The target is a DUF2478 domain-containing protein from Pseudomonadota, and the sequence used may cover only one domain of it. The binding site is a largely helical surface bordered by loops, where a hydrophobic patch lies beside several polar and charged side chains.

Target sequence: MTNHSSSDPEIRLAGAFYVSGKHKLELLRSFADKVAANGWCVGGVVQEVLRDEDGKAIGLDGIALDTGERFAINRPTKENRLNKTCSLDISALADASSAVDRAIRAGVDLIVIEKFGEQEQQGDGLASDILHAVSEGIPTLVAVPEAVRDQWNEFSGRLGQDLGFSASSFSDWWESVKPDRL

Starting design, a 67-residue minibinder: ARRERIKYLKLYIETVRRQIAREEARFGREVAEHGISERLTRDHGERMRFLERYLREAEEALREAER

A model of the two together, with the target as the first chain:
């Protein structure tokens, strides 16, 4: 347990602050995969930069963590259906907001969001989905650029827990907020 | 506690209301610049349906939490 936010059973939001070029955002997906491998239901959306043979970025996909569905953030719409992580209710068309809503309604144990980006900073994109997940009491971990820490604190009402961007920080936080298994 | 959940519900409601206002403005700009179309109208309608559902559900949850 680190601070006030982690000891309050109704406040289960964490902002994991990263610096571009210093931290690897893939660490967030690796953490989500480890939680799922331990038998927890994990939802949310992470991103994958698509690159050509020279390493040049050519697109951006969102990936739904509960289904593995991919959606083209910077390309024409693509639909990928995957059954299985915890429970399955696969819809015909997924986007990032719909994927988070589905996970919330399915009652997943953890929601992971990459990231509090330009859309969310303006109150668009996944902004309302983050607040919805937290209001339902679902542990929610969001990657947040360090440069916009003040915007994040305003967005979260200063009720979230601040984390460093590391596997140990994510794991310690998860141990403090994970649901009871009955 | 209950007070903290109420704070998050209020933030959620405010955020959704702003998203509704921004979507209405976006739709108005697109119609003014490019004319109305079936695709533009469908996309706007789908977005508004989601936002209005979120708003109704959040307002209900807030009423229940404040009882």
């Amino acid at each position: 347990m680190t601070n006030h936010s982690s000891s309050d059973p109704e406040i289960r939001l964490a902002g994991a602050f990263y610096v571009s070029g210093k931290h690897k955002l893939e660490l967030l997906r690796s953490f989500a995969d480890k939680v799922a491998a331990n038998g927890w239901c994990v939802g949310g959306v992470v991103q994958e930069v698509l690159r050509d043979e020279d390493g040049k970025a050519i697109g951006l996909d969102g990936i739904a963590l509960d289904t593995g569905e991919r959606f083209a953030i910077n390309r024409p719409t693509k639909e990928n259906r995957l059954n299985k992580t915890c429970s399955l209710d696969i819809s015909a068309l997924a986007d990032a907001s719909s994927a988070v809503d589905r996970a919330i309604r399915a009652g997943v144990d953890l929601i992971v969001i990459e990231k509090f980006g330009e859309q969310e900073q303006q109150g668009d994109g996944l902004a309302s989905d983050i607040l919805h997940a937290v209001s339902e009491g679902i542990p929610t971990l969001v990657a947040v650029p360090e440069a916009v820490r003040d915007q994040w604190n305003e967005f979260s009402g200063r009720l979230g827990q601040d984390l460093g961007f590391s596997a140990s920080s994510f794991s310690d936080w998860w141990e403090s907020v994970k649901p009871d298994r009955l | 506690a209950r007070r903290e959940r109420i704070k998050y519900l209020k933030l959620y409601i405010e955020t959704v209301r702003r998203q509704i206002a921004r979507e209405e403005a976006r739709f108005g700009r697109e119609v003014a610049e490019h004319g109305i179309s079936e695709r533009l109208t469908r996309d706007h309608g789908e977005r508004m349906r989601f936002l209005e559902r979120y708003l109704r559900e959040a307002e209900e949850a807030l009423r229940e939490a404040e009882r």

All structures and outcomes here come from computational prediction, and real binding may differ.

The binder's first helix runs along target L131, V134, S135 and L159 and reaches the loop at Q122 to D124. Its second helix faces target D101 and R105. Each step mutates the running best, initially the starting design, and is compared with it. Mutations always refer to the binder.

## Step 1: L11V/E57Q

L11V/E57Q underperforms in silico. Binder L11 in the first helix rests against target L131, while E57 in the second forms a salt bridge with target R105. Valine has less reach and glutamine has no charge, so either contact could suffer, but the variant has no reliable pose to show which.

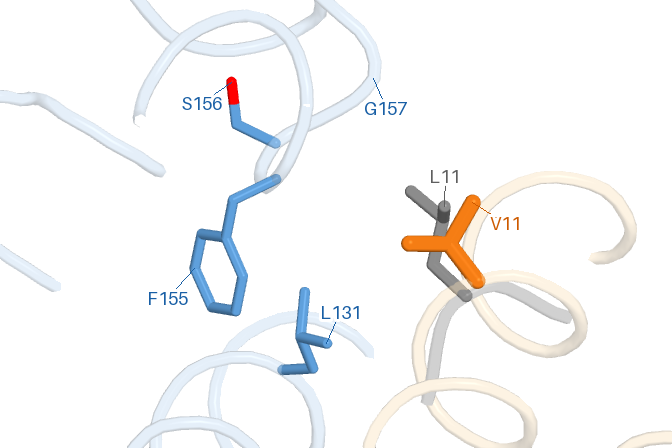
L11V overlaid on the earlier pose near target L131 and F155, with the old side chain gray, the new one orange and target residues blue. Here and below, any dashes link polar atoms that lie close in one sampled model; the description keeps to bonds found in a majority of the models.

## Step 2: E4D/L11A

E4D/L11A brings a large predicted loss. Binder E4 lies against target I11, close to the like charge of target D8. Aspartate keeps that charge on a shorter arm, and alanine removes most of the side chain that met target L131. Reduced packing is a plausible cause, although the complex cannot be modelled with confidence.

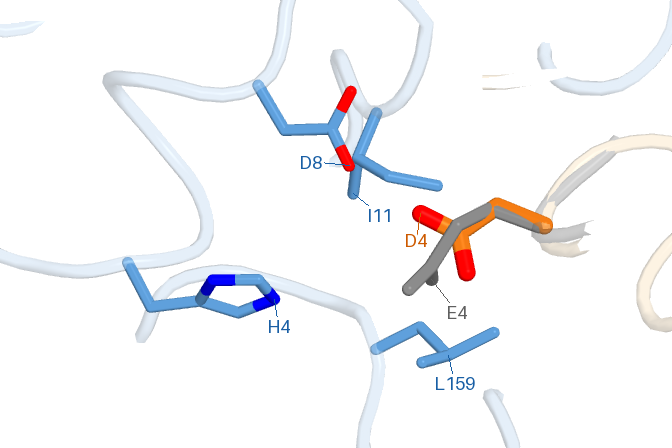
E4D superimposed on the earlier pose, beside target D8, I11 and L159.

## Step 3: R53K

The R53K variant is expected to be a weaker binder. On the second helix, R53 pairs with target D101 while sitting near the positive target R105. The new pose is uncertain, but since lysine retains the charge, arginine's reach or broader hydrogen-bonding group may matter here.

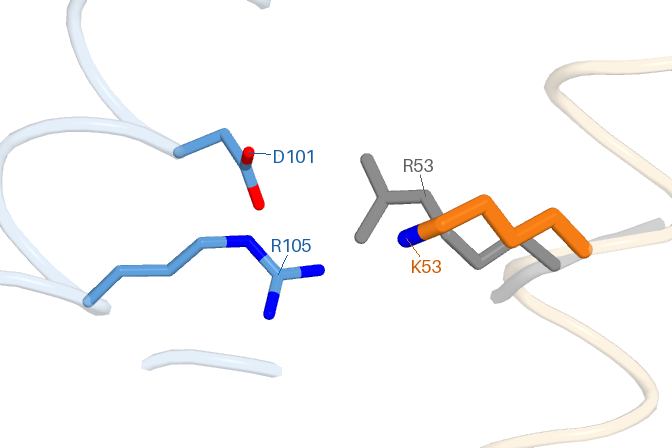
R53K with target D101 and R105.

## Step 4: R5K/L11Q

R5K/L11Q falls far below the running best in silico and yields no dependable pose. Binder R5 donates a hydrogen bond to the backbone of target S135, which lysine may not reproduce. Glutamine at position 11 would also put a polar amide against the hydrophobic target L131.

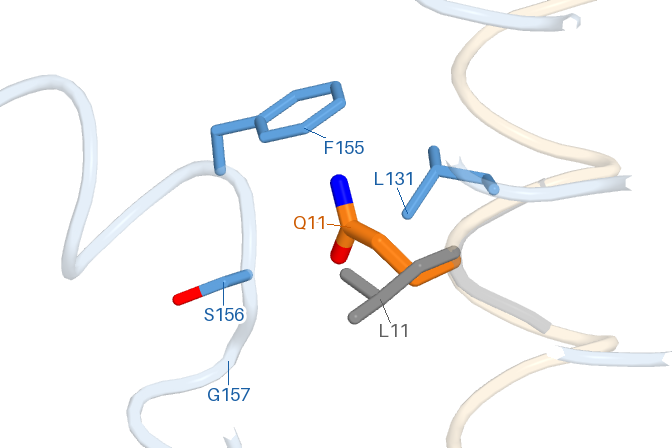
L11Q placed on the earlier pose, near target L131 and F155.

## Step 5: L11F/Y12H

For L11F/Y12H, the result is a predicted loss. Binder Y12, midway along the first helix, contacts target S128, L131 and H132 and hydrogen-bonds to the last. Histidine is smaller and polar, while phenylalanine next door is bulkier than leucine. Either might disturb the fit around target L131, but the binder's placement is unresolved.

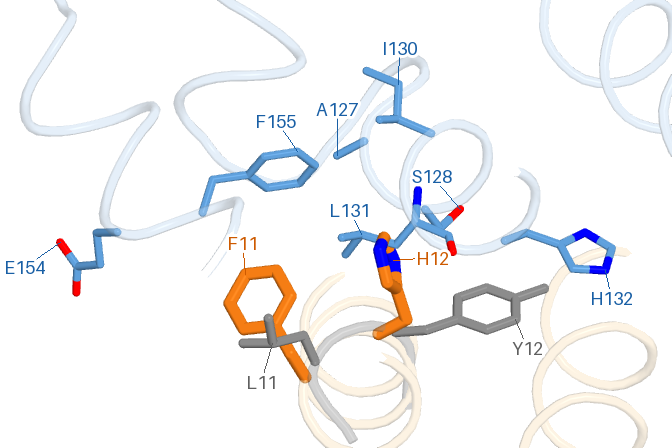
L11F/Y12H overlaid on the earlier pose, with target S128, L131 and H132.

## Step 6: Y12W/E57R

Y12W/E57R is expected to bind more weakly. Tryptophan replaces the tyrosine at target H132 with a larger ring system lacking the hydroxyl. Arginine at position 57 would turn the attraction to target R105 into repulsion. Without a trustworthy structure, both explanations remain conjecture.

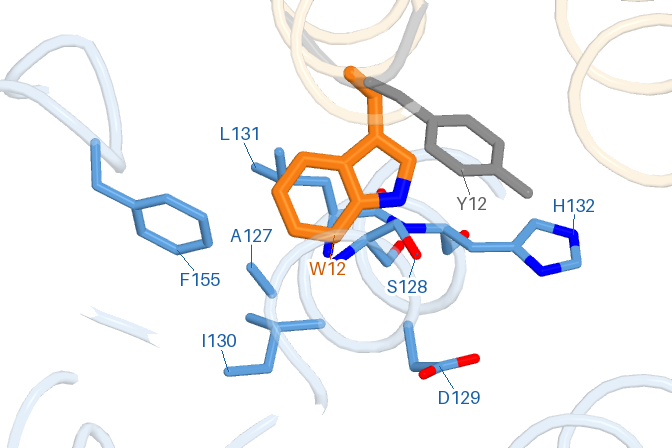
Y12W set on the earlier pose, among target S128, L131 and H132.

## Step 7: A1H/Q19K

A1H/Q19K also underperforms in silico, leaving no clear pose. The binder's terminal A1 bonds to target E10 through its backbone, which histidine could in principle also do. Binder Q19 hydrogen-bonds to target S128 and the G123 backbone. Its amide can both donate and accept hydrogen bonds, whereas lysine only donates and may fit this spot less well.

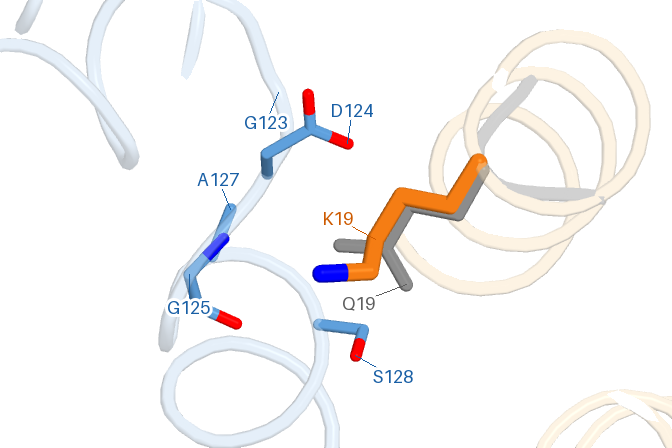
Q19K superimposed on the earlier pose, near target G123, D124 and S128.

## Step 8: R2I/E4M

R2I/E4M gives a large predicted gain and becomes the running best. Position 2 has no persistent target contact before or after. At position 4, methionine removes the negative charge near target D8 and settles against target L159, where glutamate had touched I11.

Relieving repulsion while adding hydrophobic packing is a likely explanation, though neither mutation is tested alone. The gain comes despite binder T15 losing its packing against target L131, and binder Q19 against target G123.

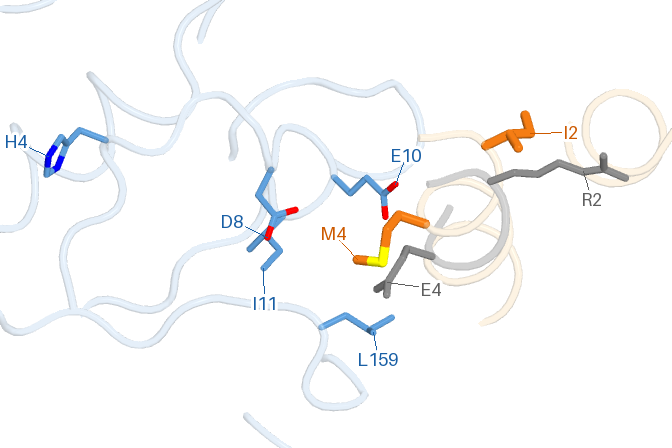
R2I/E4M with target D8, I11 and L159.

## Step 9: Y8H/R22F

Y8H/R22F is expected to be a much weaker binder. In the running best, binder Y8 touches target L13, V134, S135 and L159 and hydrogen-bonds to the L159 backbone. Farther along the helix, R22 forms a salt bridge with target D124. Histidine brings polarity to a largely hydrophobic patch, and phenylalanine cannot keep the salt bridge. No convincing pose emerges to distinguish these effects.

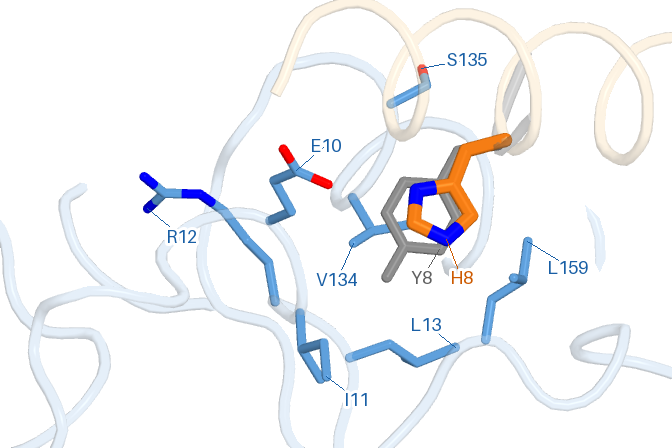
Y8H overlaid on the earlier pose, near target L13, V134, S135 and L159.

## Step 10: Y12L

Y12L on its own produces a large predicted loss. Tyrosine sat against target S128, L131 and H132, but leucine only grazes H132 and S135. The binder shifts, and its T15 loses contact with target A127. In this design, the smaller side chain apparently cannot hold the helix in its former place.

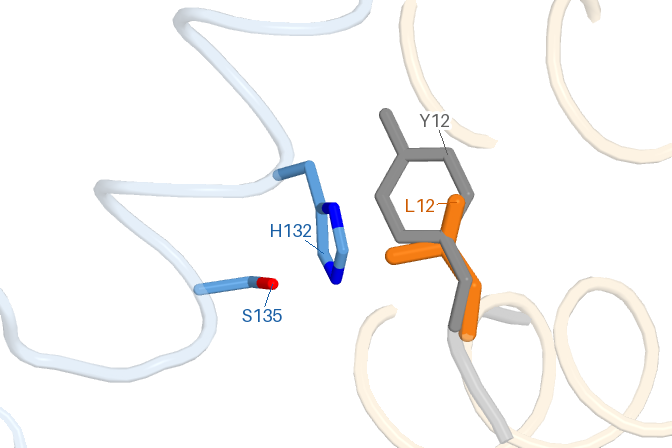
Y12L with target H132 and S135, the old binder laid onto the new pose.

## Step 11: Y12N/T15Q

Y12N/T15Q underperforms heavily in silico, and its pose cannot be established. Asparagine offers much less surface than tyrosine to target L131 and H132. One helical turn away, binder T15 fits against target A127 and S128, where the longer glutamine may be hard to accommodate.

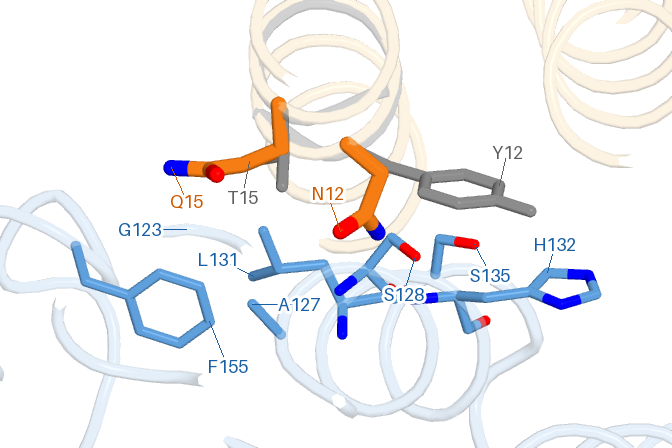
Y12N/T15Q placed on the earlier pose, with target A127, S128, L131 and H132.

## Step 12: R3M/R18Y

A predicted loss follows from R3M/R18Y. Neither first-helix arginine has a lasting contact with the target. Methionine at position 3 makes none either, while tyrosine at position 18 gains one with target G123. The contacts do not explain this outcome.

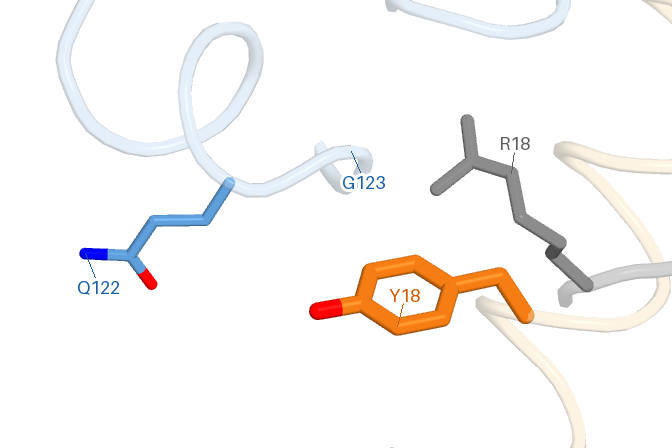
R18Y beside target Q122 and G123.

## Step 13: K7G/Y12L

With K7G/Y12L, predicted binding is much weaker and no reliable pose is found. Glycine removes the side chain that binder K7 lays against target L159, and it tends to destabilize helices. However, Y12L alone already causes a large loss in this background, so the cost of K7G is unknown.

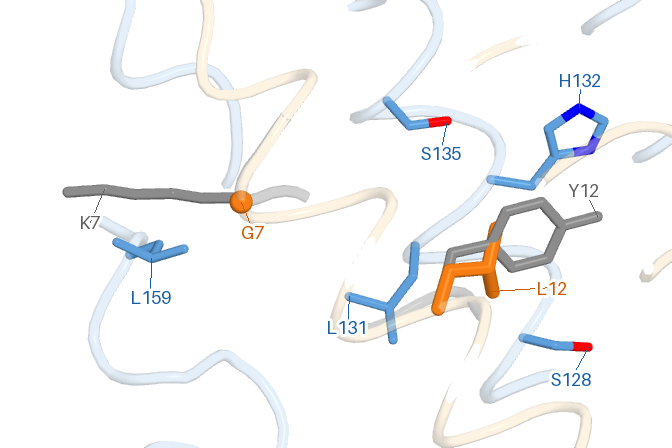
K7G/Y12L overlaid on the earlier pose, with target L131, H132 and L159.

## Step 14: Y54R

Y54R outperforms the running best in silico and replaces it. Tyrosine at this second-helix position simply leans on target D101. Arginine forms salt bridges with target D101 and D129 and a hydrogen bond with S128, while binder F50 gains contact with D101. The gain belongs to this single mutation, probably because a long, positive side chain complements both aspartates.

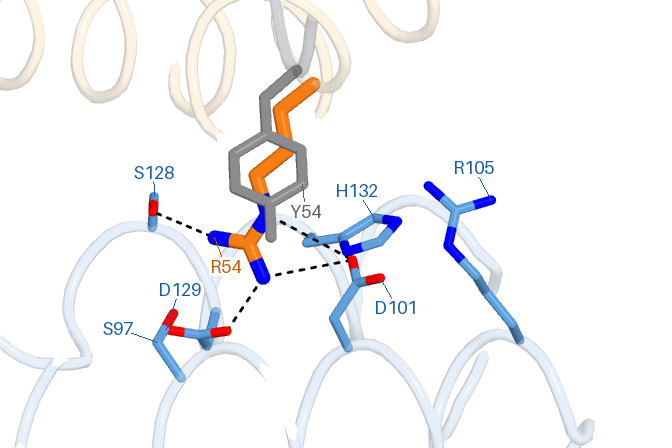
Y54R with target D101, S128 and D129.

## Step 15: Y12N

Y12N, now in the R54 background, is expected to be a weaker binder. Asparagine still touches target S128 and L131 and adds a hydrogen bond to S128, but gives up tyrosine's packing and hydrogen bond with H132. Binder Q19 loses its own bond to S128, and F50 leaves target D101. The new bond seems insufficient compensation.

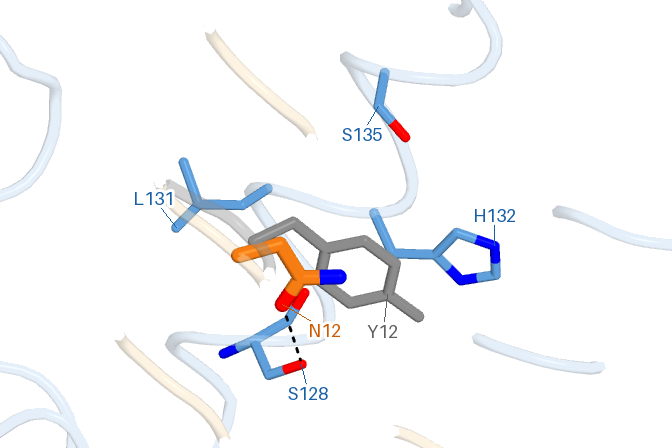
Y12N with target S128, L131 and H132.

## Step 16: Y8V/Y12L

Y8V/Y12L delivers a predicted gain and is kept. Valine at position 8 retains contact with target V134 and S135 but no longer reaches L13 or L159. Leucine at position 12 gives up the hydrogen bond to target H132, yet packs against S128, L131 and H132. Binder R54 also closes in on target S128, D129 and H132.

The same Y12L mutation fares very poorly in step 10, where Y8 and Y54 are present. Shrinking both first-helix tyrosines may let the binder sit closer, with R54 helping to hold it. The separate roles of V8 and R54 in accommodating leucine are untested.

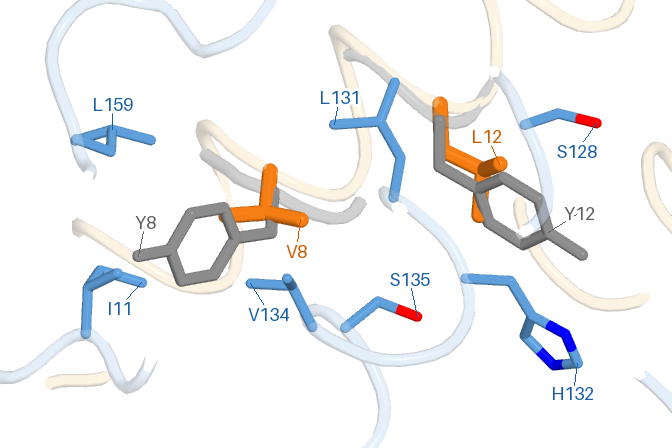
Y8V/Y12L with target S128, L131, H132, V134 and S135.

## The resulting design

The best design overall carries R2I/E4M/Y8V/Y12L/Y54R. It has a confidently modelled interface and is expected to be a much stronger binder than the starting design.

Final sequence: AIRMRIKVLKLLIETVRRQIAREEARFGREVAEHGISERLTRDHGERMRFLERRLREAEEALREAER

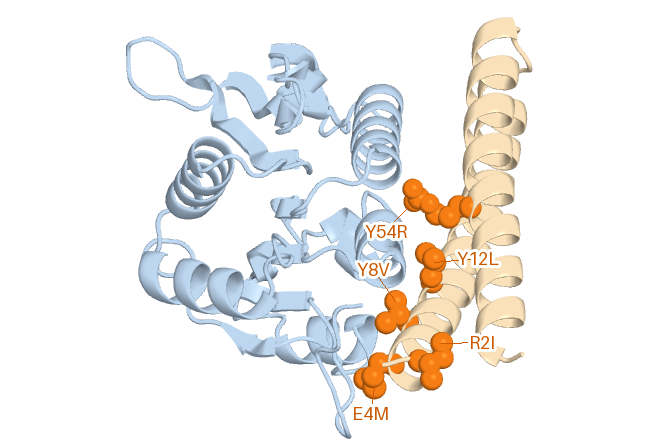
The final complex, with the target pale blue, the binder pale orange and side chains that differ from the start shown as orange spheres.

## What the predictions favor

Along the first helix, the predictions favor hydrophobic side chains: binder M4 against target I11 and L159, V8 against V134, and L11 and L12 against L131. An acid at position 4, near target D8, appears best avoided. Every replacement of L11 loses in silico, though always alongside another mutation. Position 12 depends on its surroundings, with leucine favored only in the company of V8 and R54, and asparagine disfavored in both backgrounds tried.

Polar contacts flank this core. Binder R5 bonds to the backbone of target S135, Q19 to G123 and S128, and R22 pairs with D124, while the compact T15 fits against A127 and S128. On the second helix, the predictions favor arginine at position 54 for target D101 and D129, and retaining E57 opposite target R105. Arginine is also preferred to lysine at position 53, as tested in the starting design, although its salt bridge is absent from the final model. Designs that remove the charge pairs at positions 22 or 57 are disfavored, with the caveat that those changes are never tested alone.